User: The target is a SUI1 domain-containing protein from unclassified Elusimicrobiota.

Target sequence: MVDTKDPDGGTHGTPRQPQPVRLAFQRGARGSGVTRLEGLVMHPTHKDLMLGKLKKQLGCGGALKNGTFEFQGDHRDKLGQIMHADGYRVKRIGG

Starting nanobody, numbered sequentially: DVQLVESGGGLVNPGGSLRLSCAASGRDADTYSMGWFRQAPGKEREFVVAISGIGITLDAVSLEGRFTISRDNAKNTVYLQINSLRPEDTAVYYCASRRTLNALGLSDEDKMDYWGQGTLVTVSS

Predicted complex (target, then binder):
């Protein structure tokens, strides 16, 4: 194991968020809808950067509202895979 | 489907500096985490530095901060700046990428998803 500096994790560990992030899909009018990613504990600066990268990977518009990510369309499957690859537990709500 | 191409290796004098480049192409390559590993003759490949998809950097403590990674998102290219070069820095330097946004696992070569061909840096003695 190589010693590394980890700006998010303190001395030598990679911090893990013990609580799952939550995925929900909120249906809108005329078949529209919004995928919500809730409960991600992360510095606001990193959330802004993550929003940009996720919008690109999902190919959709999105926003941060009160610490919750919103993405246009139903992206629960792919967003769940992305968050799982980053080491998060993922819980789908209402689905 | 992600391709990584290193460049910038060569022969350098001790005490000098060198900048390596890694151009990434392919779907979503500019969103992924990227890093540098190196393999000196007769040694195992070792972690050098990395930058996550969201810009978190890691560096190997043993390298004493002489290695700095940066990213140019417009060119989809990461750079490795090597300063105060020493003969023991002679190695093949490899660019690698992992399909993650945070920094988890970037120091573990077994977790990398894509690798470049490597570029040779030789520091004269």
């Amino acid at each position: 194991m190589v010693d590394t500096k980890d700006p998010d994790g303190g001395t030598h560990g990679t911090p893990r968020q013990p609580q799952p992030v939550r995925l929900a899909f909120q249906r809108g009018a005329r078949g529209s809808g919004v995928t919500r990613l809730e409960g991600l504990v992360m510095h606001p600066t990193h959330k802004d950067l993550m929003l940009g990268k996720l919008k690109k990977q999902l190919g959709c518009g999105g926003a941060l509202k009160n610490g919750t990510f919103e993405f246009q369309g139903d992206h629960r499957d792919k967003l769940g895979q992305i968050m799982h690859a980053d080491g998060y537990r993922v819980k789908r709500i209402g689905g | 489907d992600v391709q990584l191409v290193e460049s910038g290796g060569g022969l350098v004098n001790p005490g000098g500096s060198l900048r390596l480049s890694c151009a990434a192409s392919g779907r979503d390559a500019d969103t992924y985490s990227m890093g540098w590993f190196r393999q000196a003759p007769g040694k195992e490949r070792e972690f050098v530095v990395a930058i996550s998809g969201i810009g978190i950097t890691l560096d190997a403590v043993s390298l004493e901060g002489r290695f700095t990674i940066s990213r140019d998102n417009a060119k989809n290219t990461v750079y490795l700046q090597i300063n105060s070069l020493r003969p023991e820095d002679t190695a093949v330097y490899y660019c690698a990428s992992r399909r993650t946004l945070n920094a988890l696992g970037l120091s573990d070569e077994d977790k990398m998803d894509y690798w470049g061909q490597g570029t040779l840096v030789t520091v004269s003695s």

Model: All structures and outcomes here come from computation, and none has been checked by experiment.

User: What does histidine in place of the nanobody's Leu58, in CDR2, do?

Model: It is predicted to improve binding, and this design becomes the template. Leu58 only grazes the target's Thr4, Lys5 and Pro7, and histidine finds no steady partner, so any benefit seems indirect. In CDR3, Thr100 now meets target Ala85, and Leu101 reaches target Gln57 and Ile82. Elsewhere, a like-charge pairing of framework Arg71 with target Lys53 disappears, though so do Ile54's contact with target Met42 and one hydrogen bond from Asn102 to target Asp86.

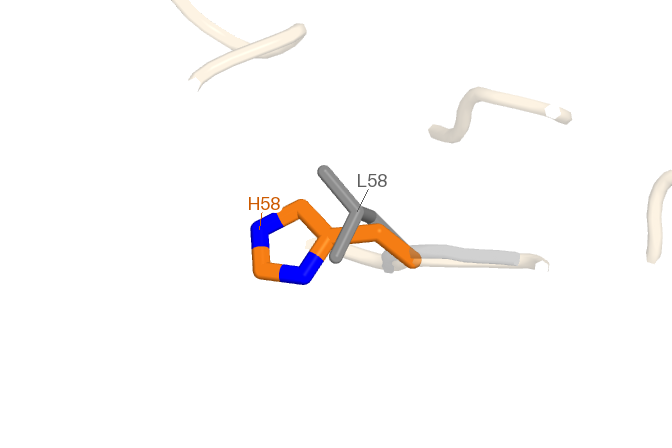
Histidine in place of Leu58, with the old side chain gray and the new orange; target residues, blue in close-ups, are too distant to appear. These views use one predicted model apiece and draw its polar contacts as dashes; the description keeps to bonds found in a majority of the models.

User: What about glutamate in place of Ile56 and lysine in place of Leu101?

Model: Expect a much weaker binder, with no reliable placement on the target. Ile56, in CDR2, rests against target His46. Leu101 nestles among the target's helical Met50, Lys53, Leu54, Gln57 and Ile82, while its backbone hydrogen-bonds to Asp86. Both substitutions put charge into nonpolar packing, and either could be responsible.

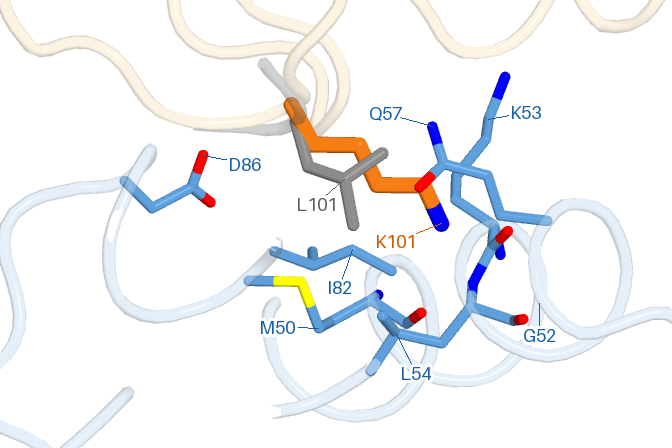
Lysine in place of Leu101, overlaid on the template's pose near target Met50, Leu54 and Ile82.

User: And tyrosine in place of Ile54, with asparagine in place of Leu104?

Model: This pair is predicted to impair binding severely, leaving the pose uncertain. In the template, CDR2's Ile54 lies against target His46, Leu49 and Met50, and CDR3's Leu104 against the target loop residues Asp8 and Arg16. A ring may fit poorly on the helix, but its effect cannot be separated from the asparagine's.

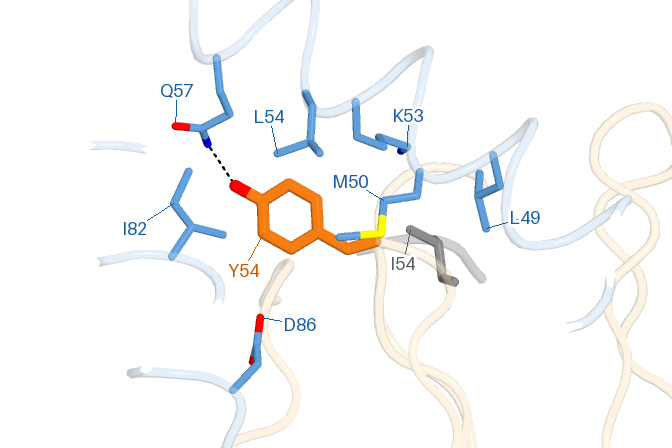
Tyrosine in place of Ile54, with target Leu49, Met50 and Lys53.

User: Suppose tryptophan goes in place of both Ile54 and Gly105?

Model: The result is expected to be a far weaker binder, without a convincing docked arrangement. Gly105, in CDR3, makes a backbone hydrogen bond to target Asp8. Tryptophan could restrict that backbone, crowd the helix at position 54, or both.

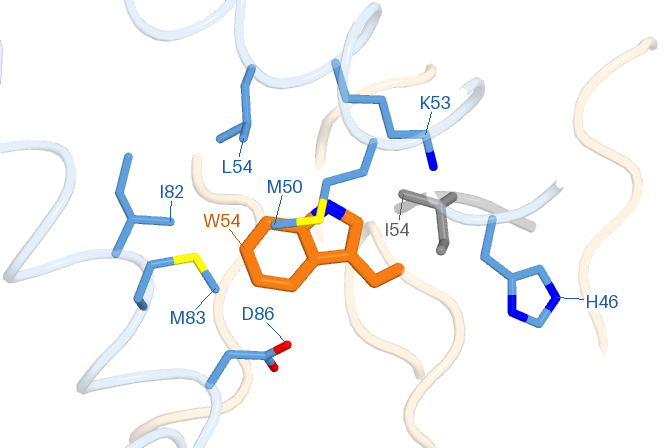
Tryptophan in place of Ile54, with target His46, Met50 and Lys53.

User: How does glutamate in place of Leu101 fare alone?

Model: It is predicted to impair binding greatly, and no dependable pose emerges. Leucine's pocket, lined by target Met50, Leu54 and Ile82, probably offers little compensation for stripping water from a charged group. That would fit the earlier lysine too.

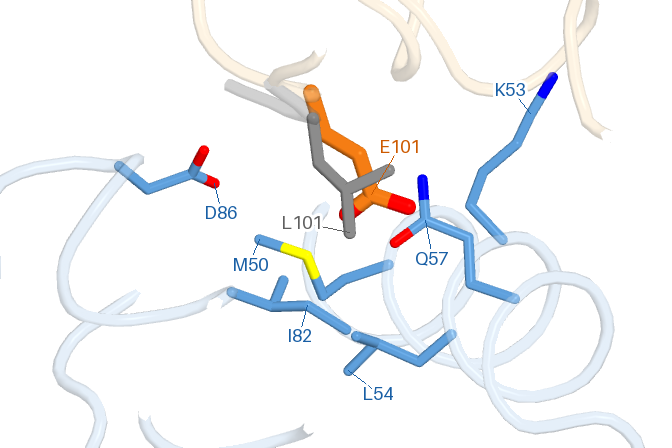
Glutamate in place of Leu101, overlaid on the template's pose near target Met50, Leu54 and Ile82.

User: What happens with histidine in place of Ala103?

Model: A much weaker binder is expected, with its position unresolved. This CDR3 alanine sits against target Asp86, where there may be room for little more than a methyl group.

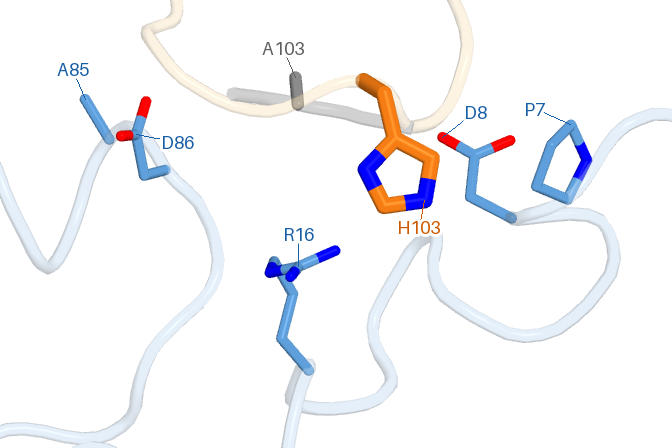
Histidine in place of Ala103, with target Arg16, Ala85 and Asp86.

User: How about tryptophan in place of Thr31 and tyrosine in place of Leu104?

Model: Together they are predicted to impair binding sharply. Thr31, in CDR1, touches target Lys53, Lys56 and Gln57, hydrogen-bonding to the last. Tryptophan reaches Ile82 but gives up that bond and the Lys56 contact. Tyrosine trades target Asp8 and Arg16 for Thr14, Asp86 and Gly87. The nanobody shifts, losing Asn102's backbone bond to target Arg16, and either ring might be the cause.

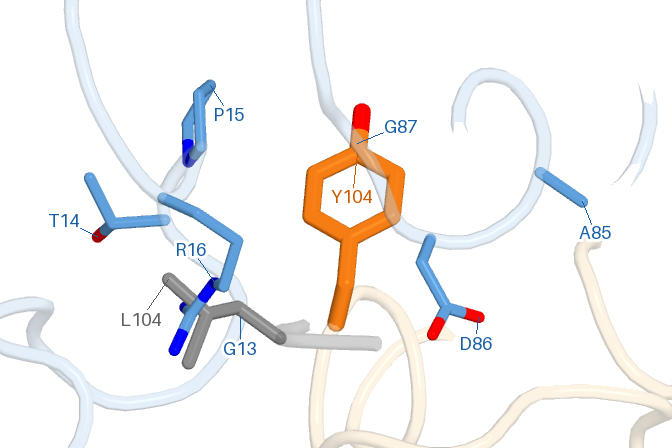
Tyrosine in place of Leu104, shown in the new pose with target Thr14, Asp86 and Gly87.

User: And isoleucine in place of Thr100, plus methionine in place of Leu104?

Model: That design is expected to be a far weaker binder, and it cannot be placed with confidence. Isoleucine removes a hydroxyl and adds bulk beside target Ala85, while methionine puts a longer, more flexible chain by Asp8 and Arg16. The old contacts do not reveal which matters.

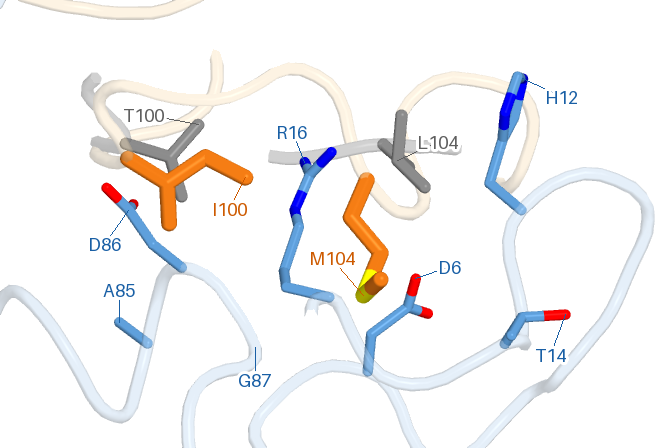
Isoleucine in place of Thr100 and methionine in place of Leu104, with target Arg16, Ala85 and Asp86.

User: What of valine in place of Ala103?

Model: Valine is predicted to impair binding heavily, again with no trustworthy pose. Just two extra methyl groups have this effect, suggesting tight space against target Asp86 or a loop shape that suits alanine.

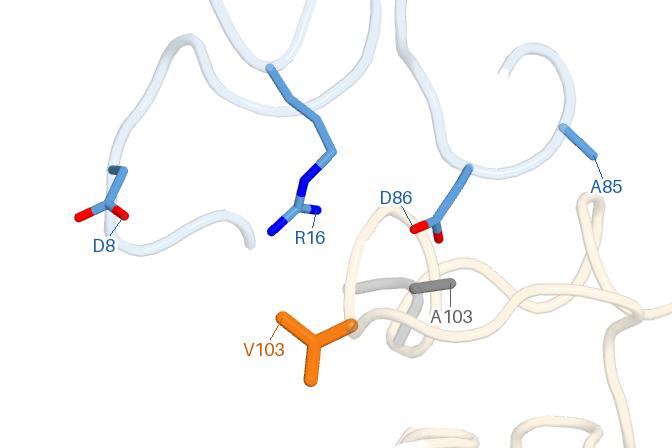
Valine in place of Ala103, with target Arg16, Ala85 and Asp86.

User: What does threonine in place of Asn102 do?

Model: It yields what is expected to be a weaker binder. Asn102, in CDR3, bridges target Arg16 and Asp86 through backbone hydrogen bonds. Threonine still bonds to both and also touches Met50, but Thr100 loses target Ala85, and Leu104 loses Asp8 and Arg16. The branched side chain may gain local contacts at its neighbors' expense.

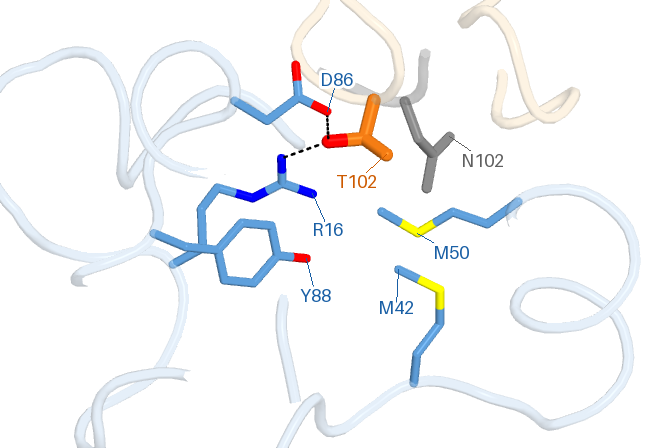
Threonine in place of Asn102, with target Arg16, Met50 and Asp86.

User: And tryptophan in place of Leu104, by itself?

Model: This substitution is predicted to impair binding. The ring keeps target Arg16 and exchanges Asp8 for Gly10, Asp86 and Gly87, but the pose moves. As in the Tyr104 design, the Leu101–Gln57, Asn102–Arg16 and Ala103–Asp86 contacts with the target vanish, suggesting that a large ring here displaces CDR3.

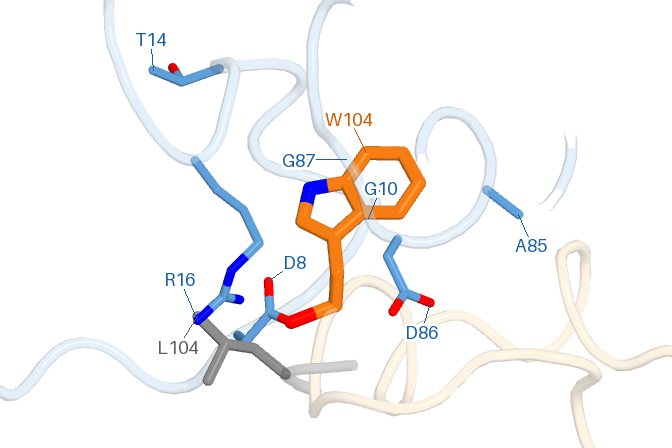
Tryptophan in place of Leu104, with target Gly10, Arg16 and Asp86.

User: What about phenylalanine in place of Tyr32 and serine in place of Leu104?

Model: This design is expected to be a stronger binder and becomes the template, keeping His58. Either ring at CDR1 position 32 only brushes target Gln57. Serine retains target Arg16 and meets Asp6 instead of Asp8, while Asn102 gains a hydrogen bond to target Tyr88. A small polar residue plausibly suits this charged loop, though neither substitution can claim the credit alone.

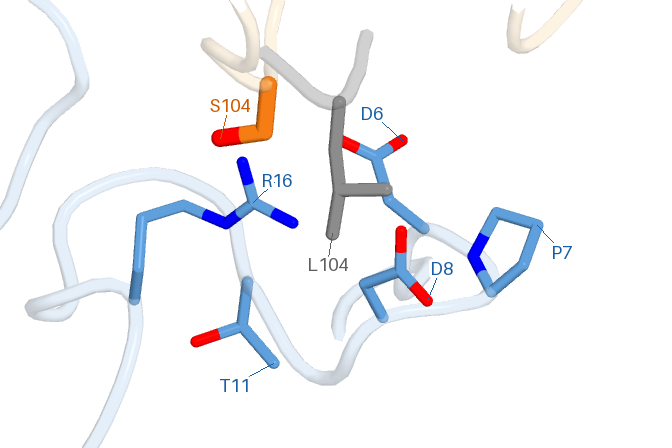
Serine in place of Leu104, with target Asp6, Asp8 and Arg16.

User: Next, serine in place of Thr100 and threonine in place of Ser104?

Model: These are predicted to impair binding markedly. Ser100 swaps packing on target Ala85 for a hydrogen bond to Asp86, and Thr104 merely skims target Pro7, Asp8, Gly9 and Arg16. The Asn102–Tyr88 bond and Ala103–Asp86 contact are lost, so even conservative changes seem able to unsettle CDR3.

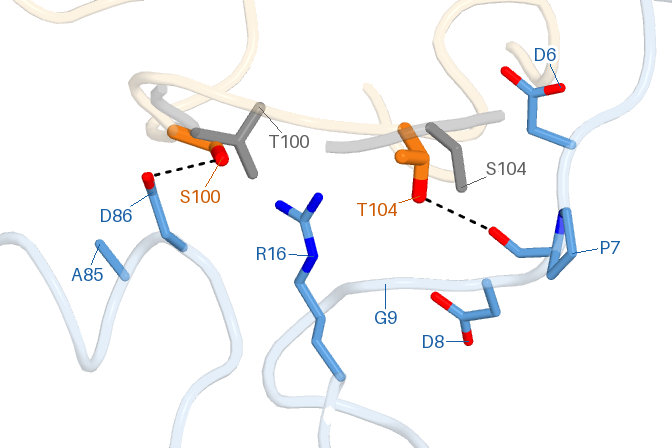
Serine in place of Thr100 and threonine in place of Ser104, shown in the new pose with target Arg16, Ala85 and Asp86.

User: How do leucine in place of Ile56 and proline in place of Leu101 fare?

Model: A far weaker binder is expected, with no clear pose. Leucine alters the shape facing target His46. Proline constrains the backbone that bonds to target Asp86 and probably cannot fill the pocket at Leu54 and Ile82. It is the likelier cause, though that is unproven.

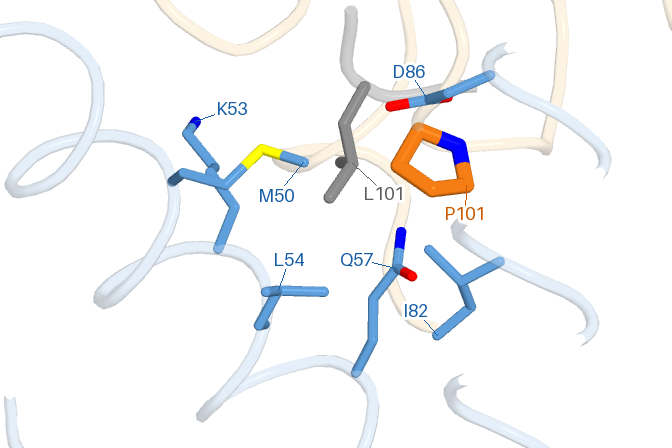
Proline in place of Leu101, overlaid on the template's pose near target Leu54, Ile82 and Asp86.

User: And glutamate in place of Ala103?

Model: Glutamate is predicted to impair binding. It leaves target Asp86 for a salt bridge with Arg16, but the pose shifts and Asn102 loses its bonds to target Arg16 and Tyr88. The new ion pair apparently cannot repay that disruption.

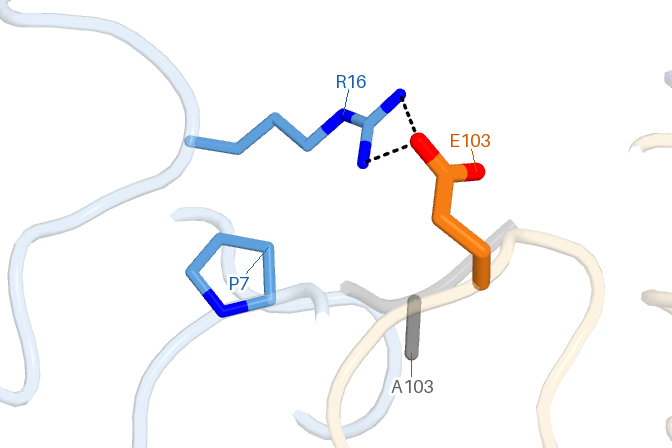
Glutamate in place of Ala103, shown in the new pose with target Pro7 and Arg16.

User: What about proline in place of Ala103?

Model: It is expected to make a much weaker binder, lacking any credible pose. Proline's ring adds bulk near target Asp86 and removes a backbone NH, either of which could distort the loop.

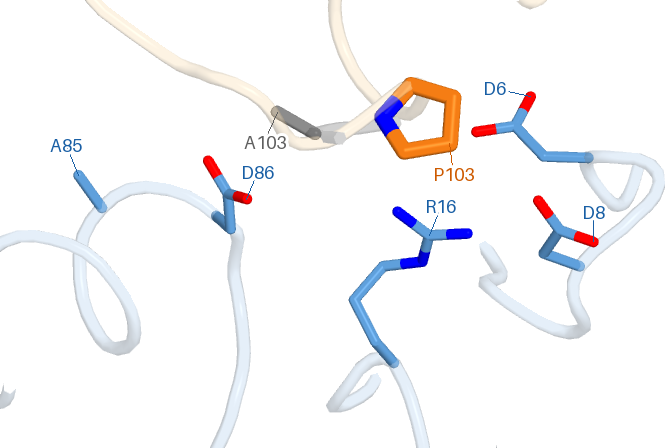
Proline in place of Ala103, overlaid on the template's pose near target Arg16 and Asp86.

User: Which design is best overall, and what does this target want?

Model: The template carrying Phe32, His58 and Ser104 is expected to be a much stronger binder than the starting nanobody, with moderate confidence in its interface.

Its sequence is: DVQLVESGGGLVNPGGSLRLSCAASGRDADTFSMGWFRQAPGKEREFVVAISGIGITHDAVSLEGRFTISRDNAKNTVYLQINSLRPEDTAVYYCASRRTLNASGLSDEDKMDYWGQGTLVTVSS

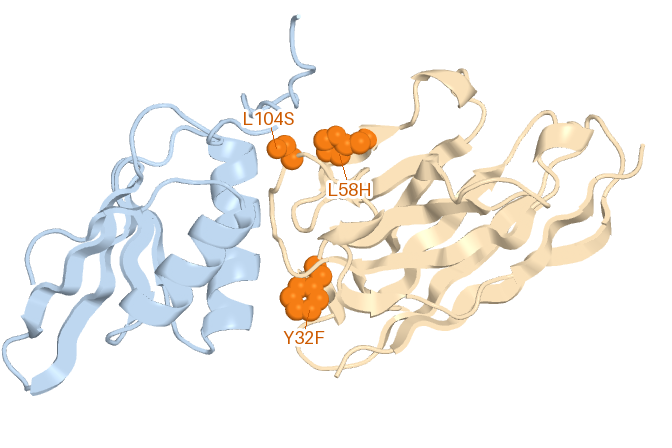
The final complex, with the target pale blue, the nanobody pale orange and the substituted side chains as orange spheres.

The predictions favor a CDR3 anchored by hydrophobic Leu101 among target Met50, Leu54 and Ile82, with Asn102 hydrogen-bonding to target Arg16, Asp86 and Tyr88. Around them, they favor compact residues: Thr100 on target Ala85, Ala103 on Asp86, and Ser104, seen only alongside Phe32, by Asp6 and Arg16.

In CDR1, Asp30 forms a salt bridge with target Lys56, and Thr31 bonds to Gln57. In CDR2, aliphatic Ile54 and Ile56 cover target Leu49, Met50 and His46, and His58 touches Asp6 in the final model. Positions 31, 54 and 56 change only in paired substitutions, so their preferences are less certain.

The predictions argue against charge or proline at 101, anything larger than alanine at 103, big rings at 104, and new contacts that cost CDR3 its existing ones.